User: The target is a DUF951 domain-containing protein from Bacillota: MKQEYTVGDIVETKKPHPCGSREWEITRTGADYKIKCQGCGRIVMLSYPDFIRRVKRITKKNGQA
The starting antibody Fv, numbered sequentially along each chain, is: VH: QVQLVQSGAEVKKPGSSVKVSCKASGGSILDLVISWVRQAPGQGLEWMGWITPFFIDTNYAQKFQGRVIITADESSNTAYMELNSLKSEDTAVYYCAKLLYDEGGRGDYDLGNGLDIWGQGTMVTVSS VL: DIVLTQTPLSLPVSLGDQASISCRSSQSLLDPKLGETLHWYLQKPGQSPKLLIYKASNRASGVPDRFSGSGSGTDFTLKISRVEAEDLGVYFCSQSLINYPTTFGAGTKLELK

Expert: All structures and binding outcomes here are computational estimates, and none has been measured.

User: Could heavy T52I with heavy L111I weaken the interaction with the target?

Expert: Unlikely; predicted binding stays similar. Both positions rest against target P18 before and after, though heavy I111 lacks the leucine's contact with target C19. Heavy Y109 replaces heavy W50 against target P18, and heavy F55 leaves target K15. These exchanges seem to balance, and the starting design remains the current lead.

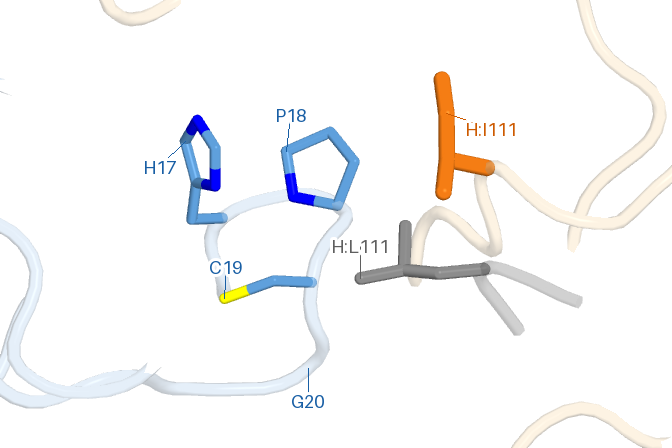
Heavy L111I is shown near target H17, P18, C19 and G20, with the old side chain gray, the new one orange and target residues blue. Throughout, dashed lines are the polar contacts of just the one model drawn; the text counts only contacts that most of the models share.

User: Can heavy T52V with heavy D57E be regarded as beneficial?

Expert: Yes, the pair is predicted to help and becomes the current lead. Heavy V52 keeps the threonine's contact with target P18. Heavy E57 retains the aspartate's salt bridge to target R42, hydrogen bond to H17 and contact with V44, and now also lies against H17. Heavy L111 gains a backbone hydrogen bond with target P18. The longer acid may fit better, or valine may suit the nonpolar proline ring, but their effects are not separated.

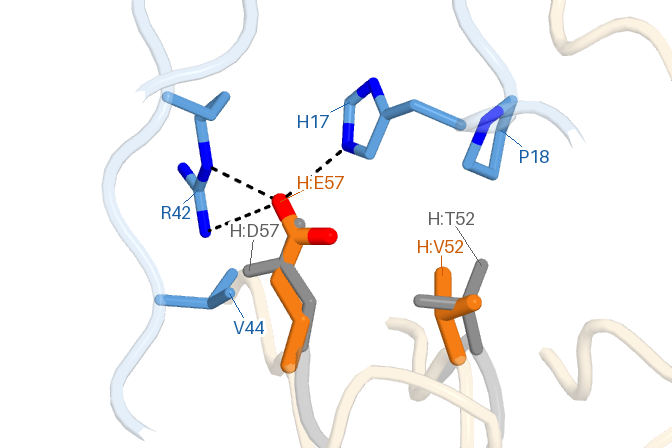
Heavy D57E and T52V are shown with target H17, P18, R42 and V44.

User: Is it true that heavy F54Y would leave binding unaffected?

Expert: Yes, modelled binding is essentially unaffected. Either ring sits against target K15 and R54, with a backbone hydrogen bond to the latter. The added hydroxyl finds no new partner, and the current lead keeps phenylalanine.

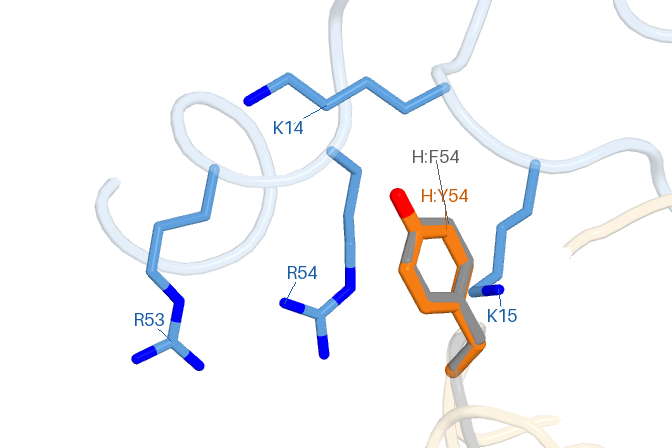
Heavy F54Y is shown with target K14, K15, R53 and R54.

User: Do heavy D102Y and E103D make this a better or a worse binder?

Expert: A better binder by prediction, and both carry forward. Neither original residue has a steady target contact. Heavy Y102 now hydrogen-bonds to the backbone of target P16, while heavy D103 grazes target K15. Reaching this target loop may help, but neither mutation can be credited individually.

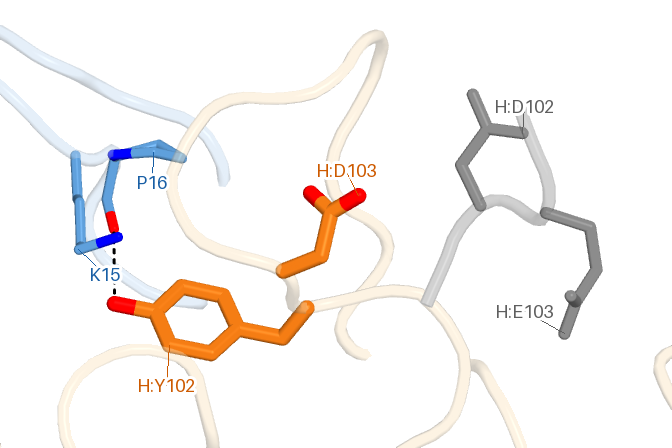
Heavy D102Y and E103D are shown with target K15 and P16, with the old binder laid onto the new pose.

User: Would the heavy Y102H variant bind better or worse than the current lead?

Expert: Neither; it is expected to bind about the same, so tyrosine stays. Histidine loses the hydrogen bond to target P16 and forms no lasting replacement. That suggests this bond alone does not explain the preceding gain.

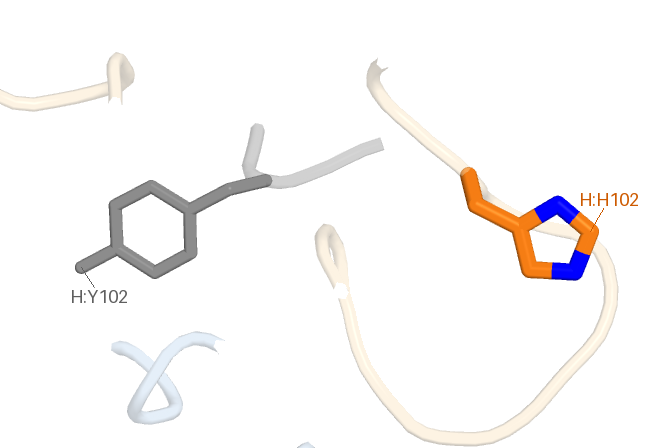
Heavy Y102H is shown with the old binder laid onto the new pose.

User: If heavy F55M and I56L were the only differences from the current lead, would binding remain the same?

Expert: No, predicted binding decreases, and both are dropped. Heavy F55 lies against target T13, P16, H17 and W24, whereas methionine reaches W24 and V44. Heavy L56 keeps the isoleucine's contact with target L46 and adds target R54. A flexible methionine probably covers this patch less well than a broad ring, although the leucine may share responsibility.

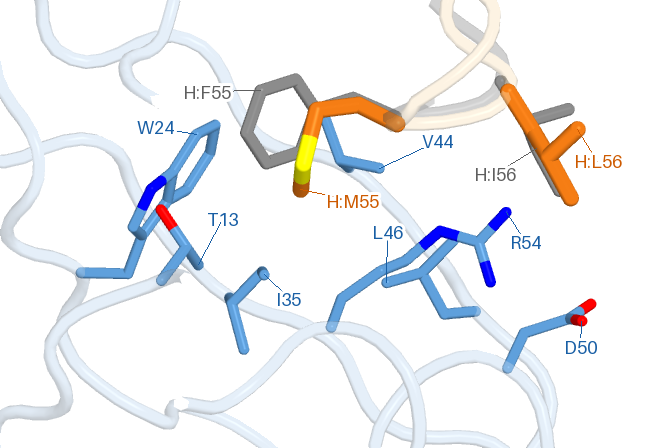
Heavy F55M and I56L are shown with target T13, W24, I35, V44, L46, D50 and R54.

User: Could heavy E57L with heavy G105Q weaken the interaction?

Expert: Yes, it is predicted to weaken greatly, and neither is kept. The variant cannot be placed reliably on the target, so its contacts are unknown. Leucine cannot reproduce the glutamate's salt bridge to target R42 or hydrogen bond to H17, a plausible cause. Heavy G105 has no steady contact beforehand, but replacing a glycine could also alter its loop.

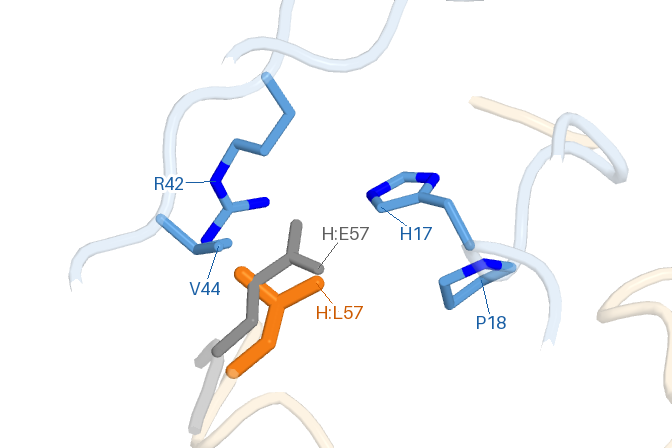
Heavy E57L is shown with target H17, P18, R42 and V44.

User: Can heavy F54Y with heavy D110Y be considered beneficial for engaging the target?

Expert: Yes, computed binding improves, making this the current lead. Heavy Y54 preserves the contacts with target K15 and R54. Where heavy D110 has no stable partner, Y110 settles against target P18 and forms a backbone-to-backbone hydrogen bond with it. Heavy V33 also reaches that proline. Since heavy F54Y alone is neutral in an earlier design, D110Y is the likelier source of the gain.

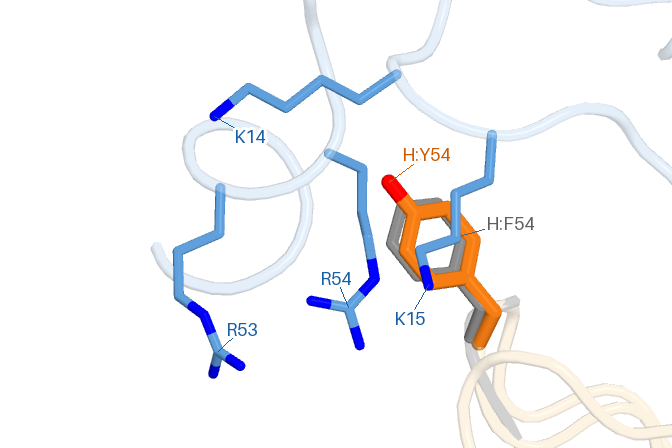
Heavy F54Y is shown with target K14, K15, R53 and R54.

User: Would heavy Y54D with light N99A leave binding unaffected?

Expert: No, predicted binding drops sharply, and the pair is discarded. Heavy D54 gains salt bridges to target R53 and R54 but loses the ring's contact with K15, and heavy F55 leaves target T13. Light A99 gives up only a glancing contact with target R42. The new charge pairs apparently cannot replace aromatic packing, though the light mutation may contribute.

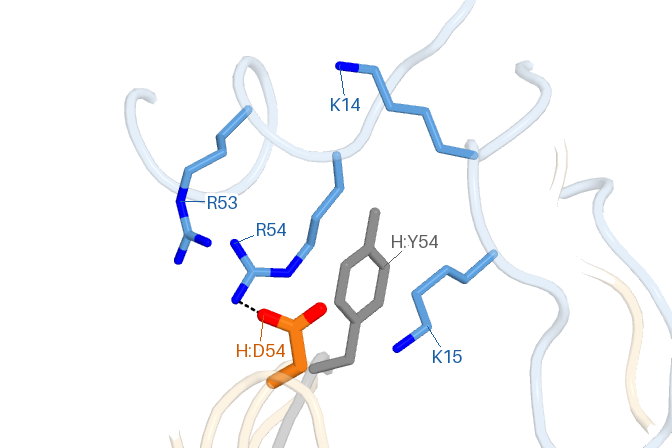
Heavy Y54D is shown with target K14, K15, R53 and R54.

User: Does heavy L111F make a better or a worse binder?

Expert: A better one in the predictions, and it becomes the current lead. Leucine at this CDR-H3 position contacts only target P18. Phenylalanine keeps that packing and the backbone hydrogen bond while extending to target H17 and C19. As the sole mutation it earns the credit, probably because its flat ring covers more of the loop.

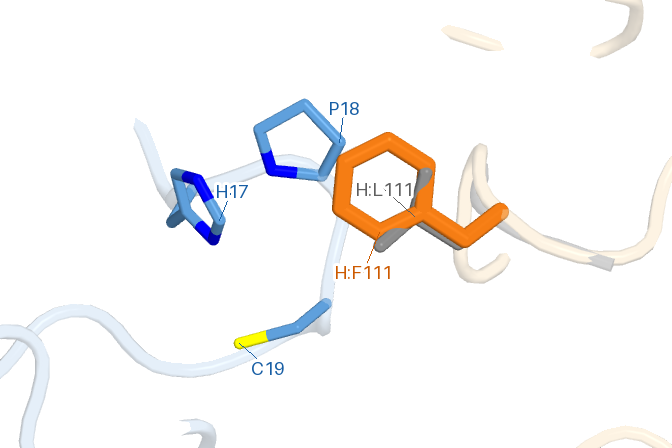
Heavy L111F is shown with target H17, P18 and C19.

User: Would light Y100L bind better or worse than the current lead?

Expert: Neither; modelled binding is about the same. This CDR-L3 position has no consistent target contact with either side chain. Light K33 gains a hydrogen bond to the backbone of target C19 without evident benefit, and the mutation is not retained.

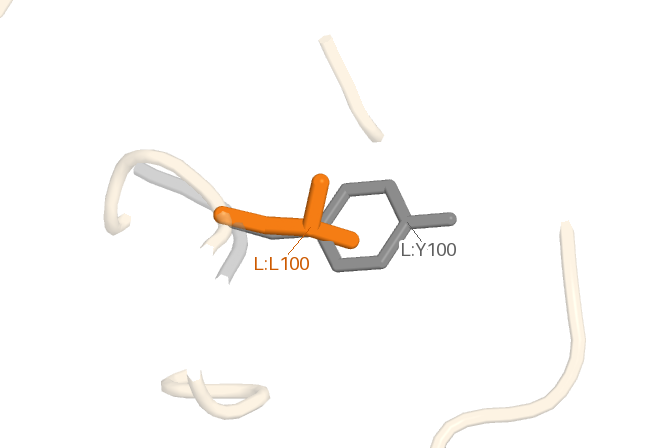
Light Y100L is shown in close-up.

User: If only heavy Y110R and F111G were changed, would binding remain the same?

Expert: No, it is expected to decrease, so both rings stay. Heavy R110 loses hold of target P18, and G111 merely brushes it, abandoning target H17 and C19. Both backbone hydrogen bonds disappear, as do the contacts of heavy V33 with target P18 and heavy W50 with target R42. The larger nonpolar surfaces may help position the backbone as well as cover the loop.

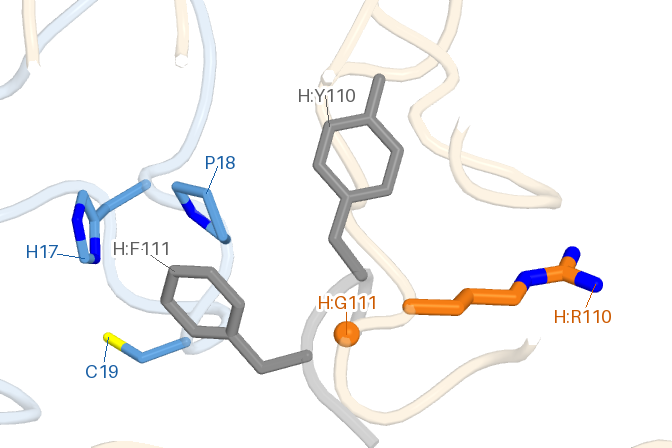
Heavy F111G and Y110R are shown with target H17, P18 and C19.

User: Could light T37S with light L97V weaken the interaction?

Expert: Unlikely; the computed interaction stays similar. Neither position steadily engages the target before or after, which may explain why smaller side chains are tolerated. Light I98 picks up a contact with target C19, but the current lead is unchanged.

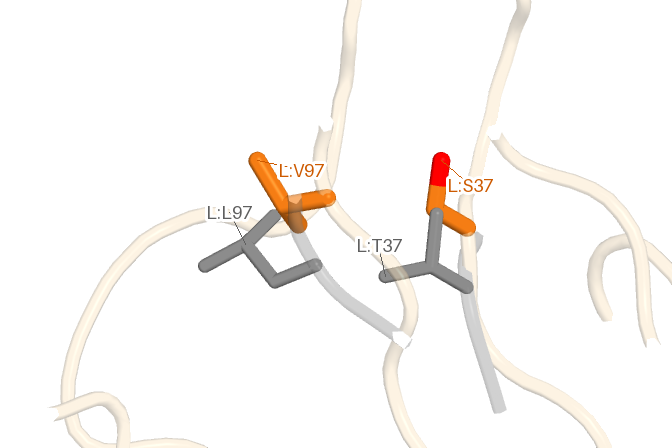
Light T37S and L97V are shown in close-up.

User: Can heavy Y54R with heavy F111I be regarded as beneficial?

Expert: No, the pair is predicted to be highly detrimental and is dropped. No trustworthy bound arrangement emerges, so any explanation rests on the old contacts. Arginine would put a positive charge beside target K15 and R54, where tyrosine packs, and isoleucine would remove the ring covering target H17, P18 and C19. Repulsion and lost packing could both matter.

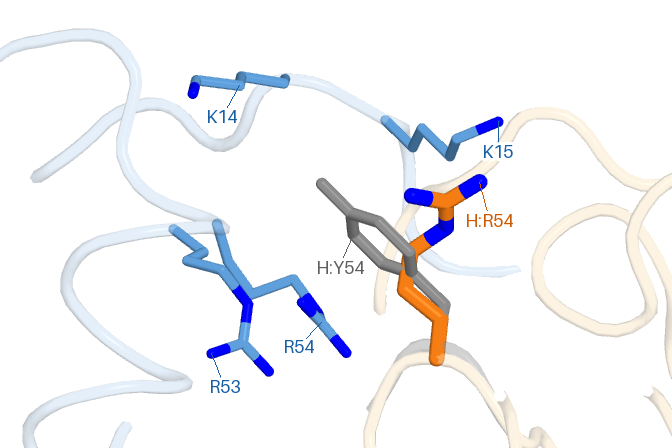
Heavy Y54R is shown with target K14, K15, R53 and R54, with the variant laid onto the earlier design's pose.

User: Is it true that heavy Y102V with heavy F111Q would leave binding unaffected?

Expert: No, modelled binding drops, and neither carries forward. Heavy Q111 keeps the packing and backbone hydrogen bond with target P18 but loses H17 and C19. Heavy W50 shifts from target R42 to P18. Heavy Y102 only skims target P16 in the current lead, so valine gives up little. The polar replacement of heavy F111 is the likelier cause, though it is not isolated.

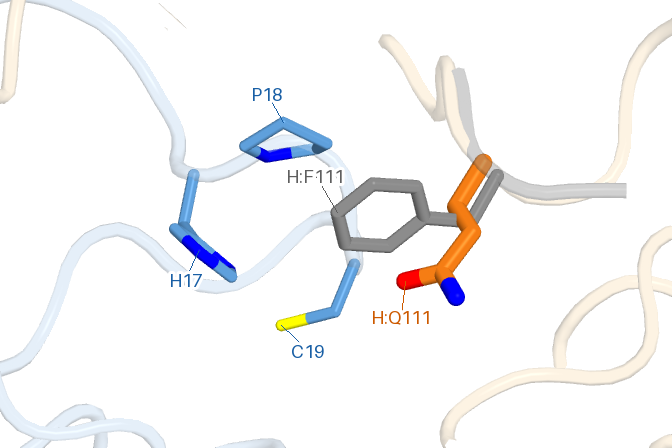
Heavy F111Q is shown with target H17, P18 and C19.

User: Do heavy E57Q and Y109L make a better or a worse binder?

Expert: A far worse binder by prediction, so the current lead stands. Heavy Q57 still hydrogen-bonds to target H17 and touches V44, but the salt bridge to R42 is gone, along with heavy T58's backbone hydrogen bond to that arginine. Heavy Y109 rests on target C19 and G20, whereas leucine scarcely reaches the loop. Losing the charge and losing the ring may each contribute.

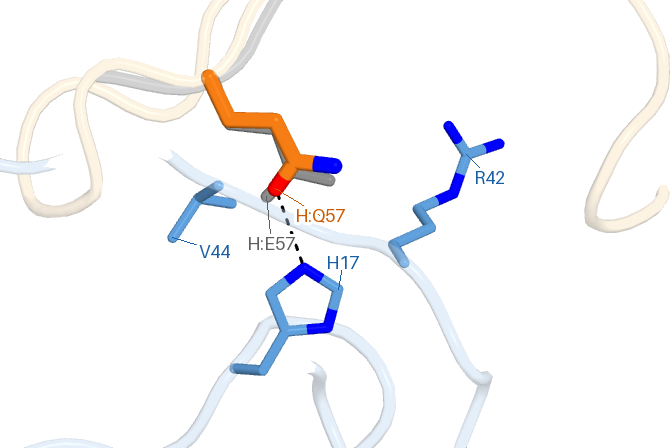
Heavy E57Q is shown with target H17, R42 and V44.

User: Which design is best overall?

Expert: It combines heavy T52V, F54Y, D57E, D102Y, E103D, D110Y and L111F with the original light chain. It is predicted to bind far better than the start, with a confidently modelled interface.

Its sequence is: VH: QVQLVQSGAEVKKPGSSVKVSCKASGGSILDLVISWVRQAPGQGLEWMGWIVPYFIETNYAQKFQGRVIITADESSNTAYMELNSLKSEDTAVYYCAKLLYYDGGRGDYYFGNGLDIWGQGTMVTVSS VL: DIVLTQTPLSLPVSLGDQASISCRSSQSLLDPKLGETLHWYLQKPGQSPKLLIYKASNRASGVPDRFSGSGSGTDFTLKISRVEAEDLGVYFCSQSLINYPTTFGAGTKLELK

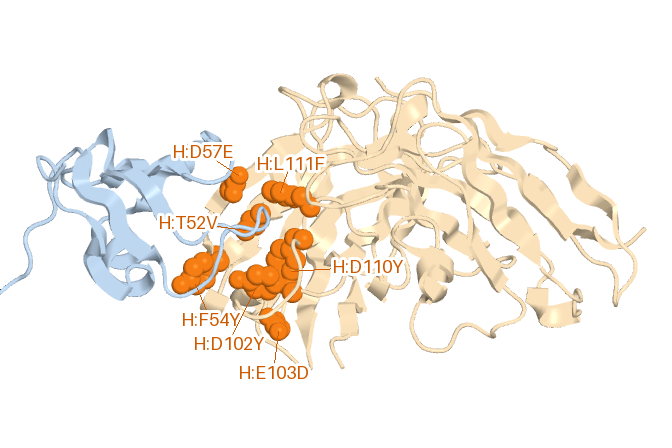
The final complex is shown with the target pale blue, the binder pale orange and side chains that differ from the start as orange spheres.

User: What does this target want from a binder?

Expert: The predictions favor an interface carried by CDR-H2 and CDR-H3. Around the target loop from H17 to G20, they favor aromatic side chains at heavy 109, 110 and 111, with backbone hydrogen bonds to target P18 and small nonpolar residues at heavy 33 and 52. The evidence is clearest for heavy F111, since most other preferences come from paired mutations.

In CDR-H2, they favor phenylalanine or tyrosine at heavy 54 against target K15 and R54, phenylalanine at heavy 55 over the patch around target W24, and glutamate at heavy 57 to engage target H17 and R42.

Variants with either charge at heavy 54, no acid at heavy 57, or glycine or glutamine at heavy 111 all fare worse in the predictions, so those choices are best avoided. The mutations at light 37, 97 and 100 make little predicted difference.